Antibody design against a SUF system NifU family Fe-S cluster assembly protein

The target is a SUF system NifU family Fe-S cluster assembly protein from the DPANN group, possibly a single domain of it: MNIYTEIILDLYKNPKNKGVLENPTHESGRNNPLCGDEIKIQLIIEENKIKDVKFLGQGCAISQASASLLTDKIKNMNVEEVKSLNKENVLDLLHIPISPGRLKCALLSLDTLKEALK

The starting Fv, with its heavy chain (HC) and light chain (LC) each numbered sequentially: VH: QVQLQESGPGLVKPSETLSLTCTVSGGSLISLYSDLGWIRQPPGKGLEWIGSIFFLGHTSYNPSLKSRVTISVDTSKNQFSLKMNSMTAADTAVYYCARVDEYAFSLTYPGDFDYRVYWGQGTLVTVSS VL: QSALTQPPSVSGAPGQRVAISCTGSSANFADDVYIHWYQQLPRTAPKLLIYGDSKRASGVPDRFSGSQSGTSASLVITGLQPEDEADYFCQSSGGSGYGRVFGTGTKVTVL

Computed backbone of the complex, before any changes:
């Protein structure tokens, strides 16, 4: 088991940014029928920057770790920078090979985030 | 080599619950790269996916069966199970357990991957009074 | 969630080429969806032949080939042999909104 697999498992057990924002300015939720994942993302955007972010939901270790890493990455980013994030940027956060059957789990966080910014 | 074997009753009365167990040998039950599933086939008909359970116990079910189906894992026995409530004659089928191993080789996506499927021998379940 | 559509049967003489189509909706063939093919001999469990649209599983002869284009996939058997008489199922896997969907199945008869 390599270090990135251990990081994913740790983030599954001890997620970053999991919780509820009291007065979010933006939010969205999505699910993944393949693995039963459901993620909701809440944002506070002020002065065109991500001031705070939380996510809720449940799912496989890959989807939860992706949500923790992505929400941690976007703190204090400009909204346009966040909108430009793509699949490759998110997969790079995981640092493990992702097969086609796991791709939806890995990207659910990004899809949910982009929906929240619409 | 990974091998799968179904066990459980071959006869179930209408309205009762089907309970099947799949024993996995020759490999670890839990992996980031594996999923475990149940498929059924009514006599003379096609294959129907019932549901799958993923690493750490997350499930996905066929929407037409979801209200009646539970798939679970017992890591201490290297087994996973199917429970299906409210059985009817239409549920008469051969039930297969299966394991899918899906391995990616590169951090670059899309990239090459390997795909292996291991099936049990199947067990006929007849729903009859 | 509708099954993928396959012809109920195809036939050929030994040595001939047969093709089995597998068609579905645009969702069944979205970008991150792959088609797998299974062979099922009488009274046996299915066996993986083709995965990821076109890759042969271990031990599968190269006279079996798969392809995918648009909302259709195809399994081709060249040099048809008597032991190829079986049922063949396609399956879509991956993508958003869809679990694992099997095709309706095709019986291959060797004449």
């Amino acid at each position: 088991m390599n270090i990135y697999t251990e990081i994913i498992l740790d983030l599954y057990k001890n997620p970053k940014n999991k919780g509820v924002l009291e007065n979010p300015t933006h939010e969205s939720g999505r699910n993944n029928p393949l693995c039963g994942d459901e993620i909701k993302i809440q944002l506070i955007i002020e002065e065109n920057k991500i001031k705070d972010v939380k996510f809720l939901g449940q799912g496989c270790a890959i989807s939860q770790a992706s949500a923790s890493l992505l929400t941690d990455k976007i703190k204090n980013m400009n909204v346009e920078e966040v909108k430009s994030l793509n699949k490759e940027n998110v997969l790079d956060l995981l640092h493990i090979p992702i097969s086609p059957g796991r791709l939806k789990c890995a990207l659910l966080s990004l899809d949910t985030l982009k929906e929240a910014l619409k | 080599q990974v091998q799968l074997q179904e066990s459980g009753p071959g006869l179930v009365k209408p309205s009762e619950t089907l309970s099947l167990t799949c024993t996995v040998s020759g490999g670890s039950l839990i992996s980031l790269y594996s999923d475990l599933g149940w498929i059924r086939q009514p006599p003379g008909k096609g294959l129907e996916w019932i549901g799958s359970i993923f690493f750490l116990g997350h499930t996905s079910y066929n929407p037409s069966l979801k209200s009646r189906v539970t798939i679970s894992v017992d890591t201490s026995k290297n087994q996973f199970s199917l429970k299906m409530n409210s059985m009817t004659a239409a549920d008469t089928a051969v039930y297969y357990c299966a394991r899918v191993d899906e391995y990616a080789f590169s951090l670059t996506y899309p990239g090459d991957f390997d795909y292996r499927v291991y099936w049990g021998q199947g067990t006929l379940v007849t729903v009859s009074s | 969630q509708s099954a993928l559509t396959q012809p109920p049967s195809v036939s050929g003489a030994p040595g001939q080429r047969v093709a089995i189509s597998c068609t579905g909706s645009s969702a069944n063939f979205a970008d991150d969806v792959y088609i797998h093919w299974y062979q099922q001999l009488p009274r046996t469990a299915p066996k993986l032949l083709i995965y990821g649209d076109s890759k042969r599983a271990s031990g599968v002869p190269d006279r079996f080939s798969g392809s995918q284009s648009g909302t259709s996939a195809s399994l081709v058997i060249t040099g048809l042999q008597p032991e190829d008489e079986a049922d063949y199922f396609c399956q879509s896997s991956g993508g958003s909104g869809y679990g694992r969907v099997f095709g309706t199945g095709t019986k291959v008869t060797v004449l």

Every structure and binding outcome here is a computed prediction, and none comes from an experiment.

1. The first mutant is HC L56→F, in CDR-H2, where the leucine rests against Y12 on a target helix. The calculation rates it about level with the starting design, which remains the running best. The phenylalanine keeps Y12, adds a backbone hydrogen bond to it, and reaches target L9 and A61. There is apparently room for a ring, but a wider footprint need not improve predicted binding.

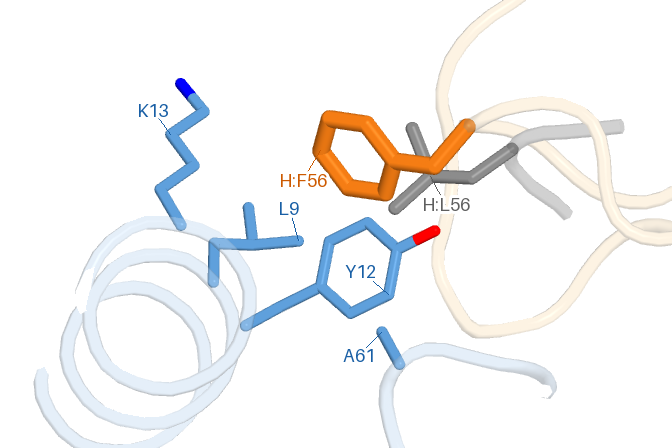
HC L56→F beside target L9, Y12, K13 and A61, with the old side chain gray, the new one orange and target residues blue. These views use one predicted model apiece and draw its polar contacts as dashes; a bond that most other predictions lack is treated as absent in the text.

2. HC D35→S replaces a CDR-H1 aspartate that forms a salt bridge with target R102. This mutant is strongly disfavored by the calculation and is dropped. The serine cannot be placed with confidence, so its contacts are unknown. A short, neutral side chain cannot offset the arginine's charge, which may contribute to the loss.

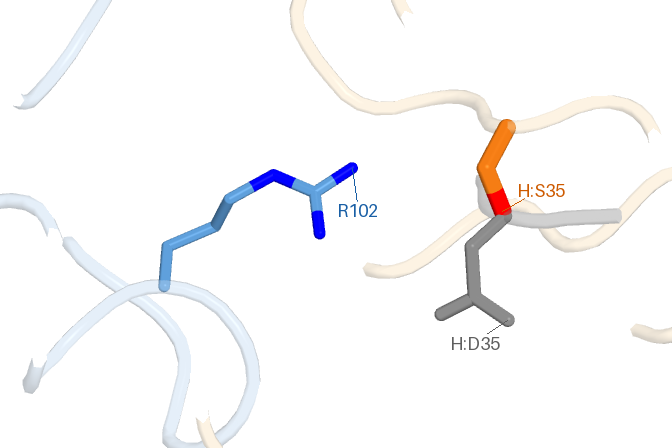
HC D35→S with target R102.

3. Two CDR-H2 swaps come together, HC L56→P and HC S60→N. The leucine contacts target Y12, while the serine lies against target L34 and C35 and hydrogen-bonds to the L34 backbone. The calculation favors the pair, which becomes the running best. Proline keeps Y12, and asparagine keeps C35 without the L34 contacts. HC L32 gains target I8, but HC F54 leaves target C35 and the HC D35 salt bridge disappears, so a design can advance without that bridge. Proline may stiffen the loop usefully, though neither swap can be credited alone.

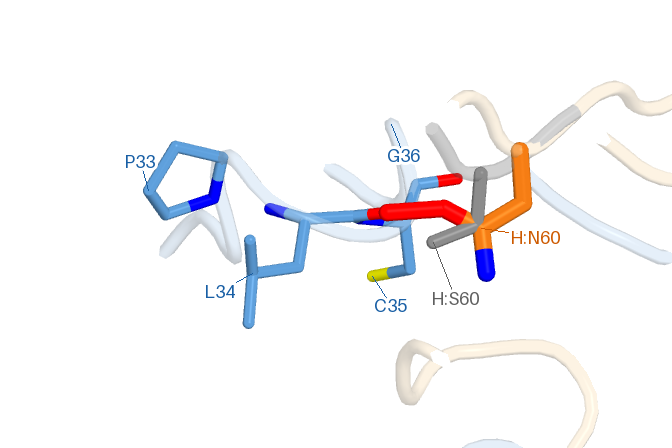
HC S60→N with target P33, L34, C35 and G36.

4. HC Y109→W and HC F113→M both alter CDR-H3. The tyrosine touches target K87, L91, P100 and L103, and the phenylalanine also sits on P100. Together they are disfavored, and mutant 3 stays the running best. Methionine holds on to P100, whereas tryptophan retains the other partners but loses that proline. Aromatic faces stack well on proline, so the bulkier indole may fit poorly, or the ring at HC 113 may be missed.

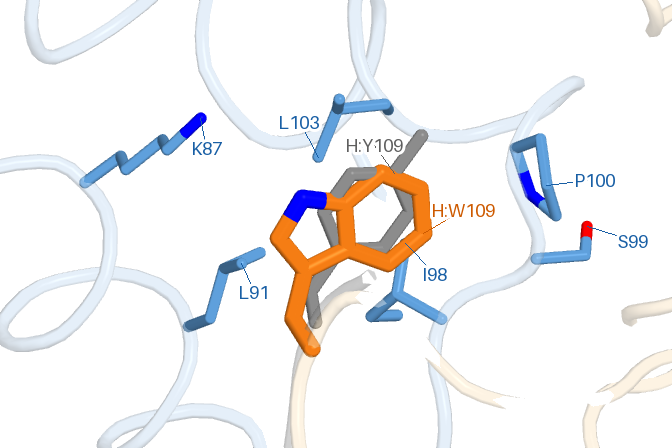
HC Y109→W among target K87, L91, I98, S99, P100 and L103.

5. LC S93→W changes a CDR-L3 serine that has no stable contact with the target. The calculation strongly favors this mutant, making it the running best. Tryptophan reaches target L34, on the loop that carries C35. The HC D35 salt bridge and the HC F54 contact with C35 return, and HC P56 gains target L9. Hydrogen bonds from HC H58 to target D37 and from the LC S96 backbone to target G101 are lost. The large nonpolar ring probably covers a leucine that serine cannot reach, and may help seat the rest of the interface.

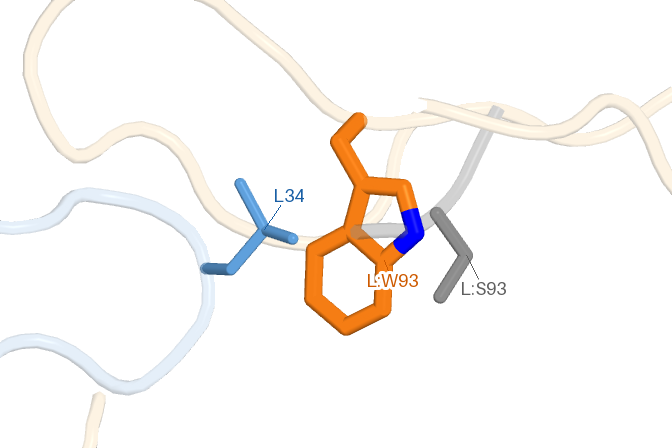
LC S93→W with target L34, the old binder laid onto the new pose.

6. HC L107→R swaps a CDR-H3 leucine lying along target loop residues H95, I96 and P97. The result is heavily disfavored, leaving mutant 5 as the running best. Arginine keeps those neighbors and even forms a salt bridge with target D92. However, HC D35 loses its bridge to target R102, HC E102 its hydrogen bond to target S99, and HC Y109 its contact with target P100. Accommodating a long, charged side chain on this largely nonpolar stretch seems to cost more than the new ion pair repays.

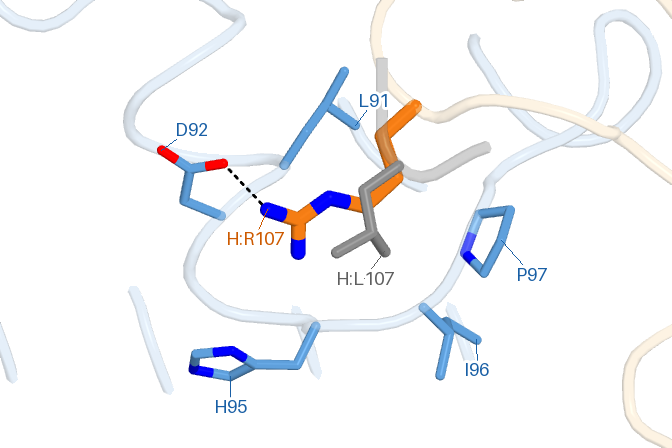
HC L107→R with target L91, D92, H95, I96 and P97.

7. This mutant combines HC Y109→Q with LC D32→Y in CDR-L1. Both original residues touch target L103, and the HC tyrosine also covers target P100. The calculation disfavors the combination, so neither swap is kept. The new LC tyrosine still meets L103, but glutamine finds no lasting partner. HC H58 gains a backbone hydrogen bond to target Y12, while HC L107 loses target H95 and LC D31 loses its backbone hydrogen bond to target K104. Removing the HC ring is a plausible cause, although the LC swap may share responsibility.

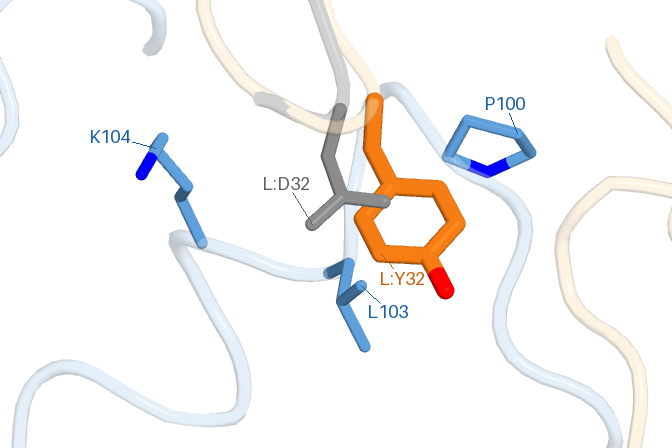
LC D32→Y with target P100, L103 and K104.

8. LC G94→T adds a side chain to a CDR-L3 glycine that only grazes target P33. It is disfavored relative to the running best and is set aside. Threonine makes no persistent target contact. HC H58 regains its hydrogen bond to target D37, and LC D31 loses the one to target K104. These contacts explain little; perhaps the loop next to LC W93 needs glycine's backbone freedom.

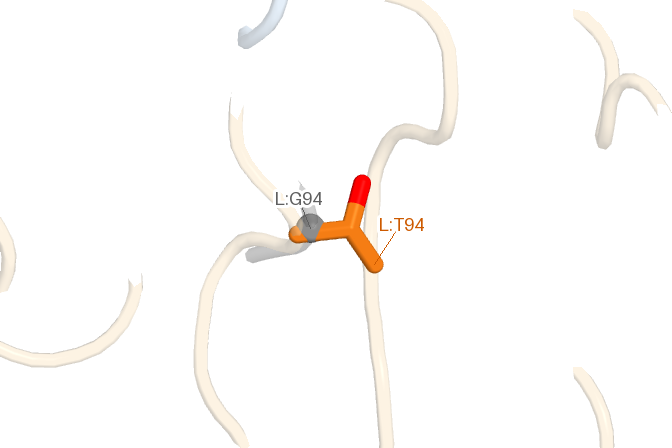
LC G94→T, with no target residue close enough to be drawn.

9. HC Y109→N changes, on its own, the tyrosine that covers target P100 and L103. The calculation disfavors it, and mutant 5 stands. Asparagine holds neither partner, and both the HC D35 salt bridge and the HC L107 contact with target H95 vanish. As with glutamine in mutant 7, a polar amide appears unable to replace a broad ring on this nonpolar patch, and here no second swap clouds the comparison.

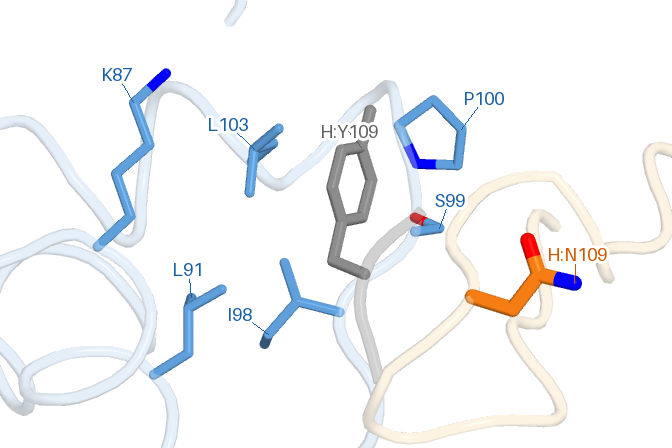
HC Y109→N among target K87, L91, I98, S99, P100 and L103.

10. HC D35→Y and HC L107→G replace the partner of target R102 and the leucine on target H95, I96 and P97. This double mutant is disfavored and goes no further. Neither new residue engages the target consistently. HC Y109 trades target P100 for K87 and E88, and the backbone hydrogen bonds from HC S34 to R102 and from LC D31 to target K104 are gone. Losing the charge, the nonpolar cover or both could account for the result.

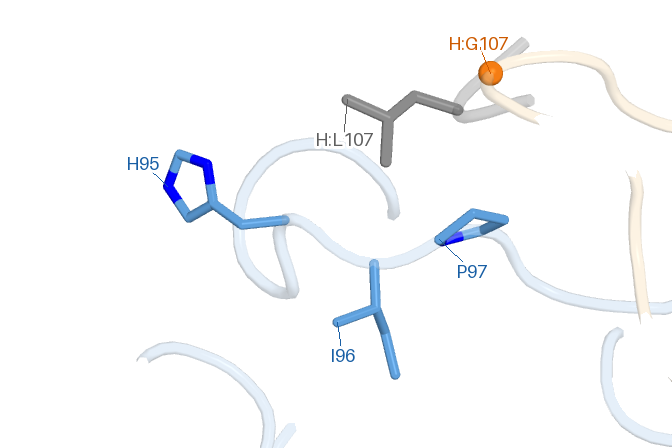
HC L107→G with target H95, I96 and P97.

11. HC F55→Y adds a hydroxyl to the CDR-H2 ring that leans on target L9. The calculation neither favors nor disfavors it, so the running best keeps phenylalanine. Tyrosine makes the same L9 contact. The shared ring presumably does the work, with the hydroxyl tolerated but unused.

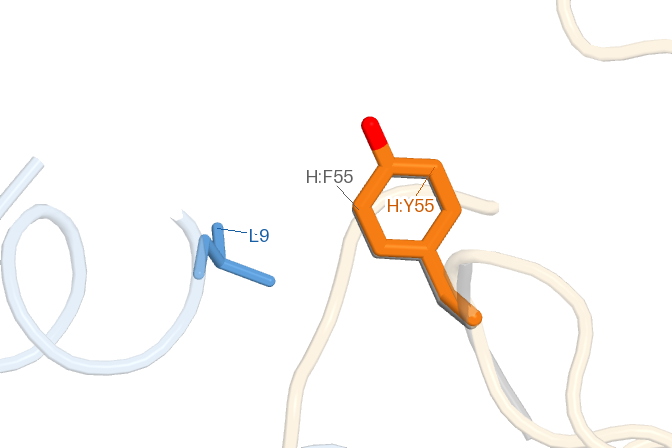
HC F55→Y with target L9.

12. LC D32→N removes the charge from the aspartate beside target L103 while roughly preserving its shape. Against the running best it is disfavored, and the aspartate stays. Asparagine only brushes target P100 and L103, and HC Y109 slips off P100. The negative charge may suit the nearby target K104, but the running best shows no salt bridge there, so this explanation is tentative.

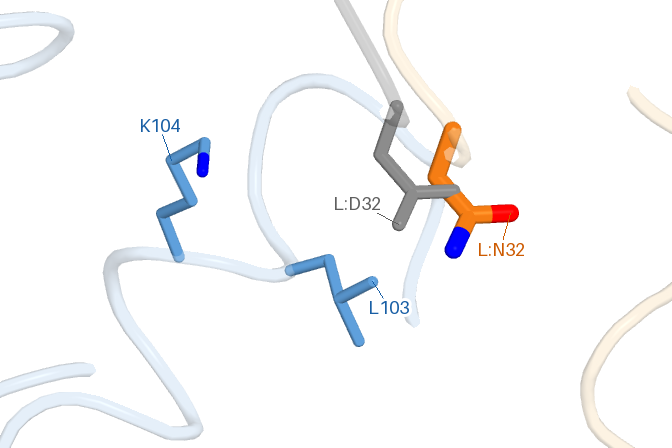
LC D32→N with target L103 and K104.

13. HC F105→I replaces a CDR-H3 phenylalanine in only marginal contact with target P97. The calculation disfavors the swap, and it is not carried forward. Isoleucine has no stable target contact, HC L107 loses target H95 and I96, and the HC D35 salt bridge breaks. The ring may support the shape of CDR-H3, an indirect role that a β-branched side chain fills less well.

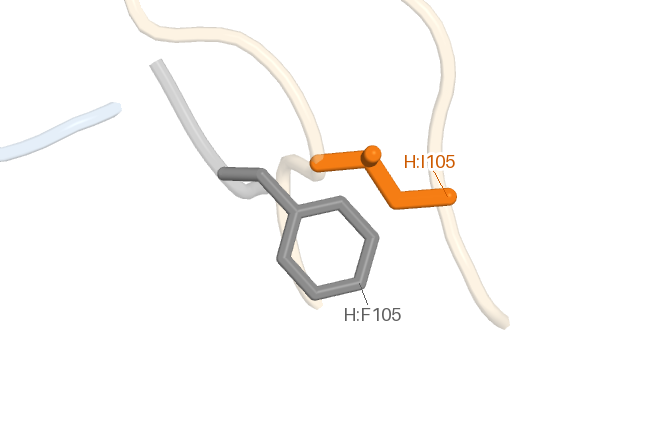
HC F105→I, with no target residue near enough to be drawn.

14. HC Y109→F is paired with LC Y34→S in CDR-L1. Both tyrosines contact target P100, and the HC one also meets target L103. The calculation finds little to choose between this mutant and the running best, which is retained. Phenylalanine covers P100, L103 and target L91, while serine makes no steady contact. LC D32 moves from L103 to a salt bridge with target K104, and LC D31 loses its hydrogen bond to that lysine. The HC hydroxyl and the LC ring look dispensable, although gains and losses may be cancelling.

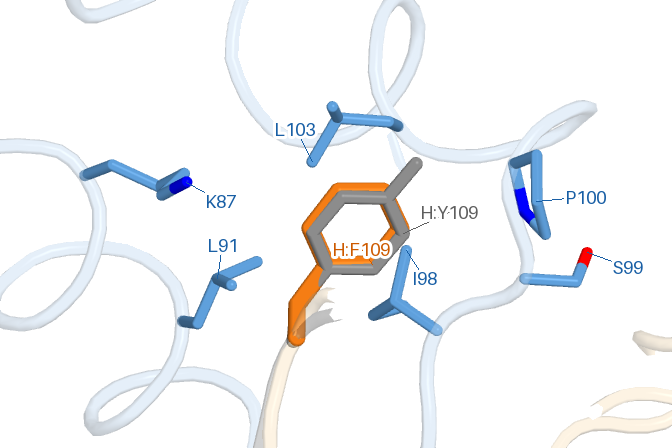
HC Y109→F among target K87, L91, I98, S99, P100 and L103.

The overall best is mutant 5, which carries HC L56→P, HC S60→N and LC S93→W. The calculation strongly favors it over the start and models its interface with confidence.

Its sequence is: VH: QVQLQESGPGLVKPSETLSLTCTVSGGSLISLYSDLGWIRQPPGKGLEWIGSIFFPGHTNYNPSLKSRVTISVDTSKNQFSLKMNSMTAADTAVYYCARVDEYAFSLTYPGDFDYRVYWGQGTLVTVSS VL: QSALTQPPSVSGAPGQRVAISCTGSSANFADDVYIHWYQQLPRTAPKLLIYGDSKRASGVPDRFSGSQSGTSASLVITGLQPEDEADYFCQSWGGSGYGRVFGTGTKVTVL

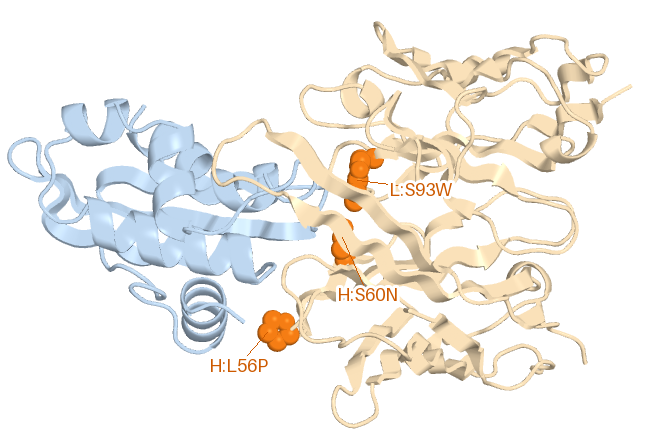
The whole final complex, with the target pale blue, the binder pale orange and side chains that differ from the start as orange spheres.

The predictions favor a binder that covers several nonpolar patches on this target. Target L34 is best served by a large ring, tryptophan at LC 93, the only swap shown to help by itself. Target P100 and L103 suit tyrosine at HC 109, or probably phenylalanine, and the target H95–P97 loop suits leucine at HC 107. The target helix bearing L9 and Y12 accepts phenylalanine or tyrosine at HC 55 and varied nonpolar residues at HC 56, where proline is favored together with asparagine at HC 60.

Among polar contacts, the predictions favor aspartate at HC 35 facing target R102, even though the bridge is not always formed, and aspartate at LC 32 near target L103 and K104. The best design also retains hydrogen bonds from HC H58 and HC N60 around target C35, and from HC E102 to target S99 and G101, though their individual worth is untested.

The predictions argue against amides at HC 109, arginine at HC 107, and loss of either aspartate. They also favor leaving HC F105 and LC G94 in place, since residues that scarcely meet the target may still position those that do.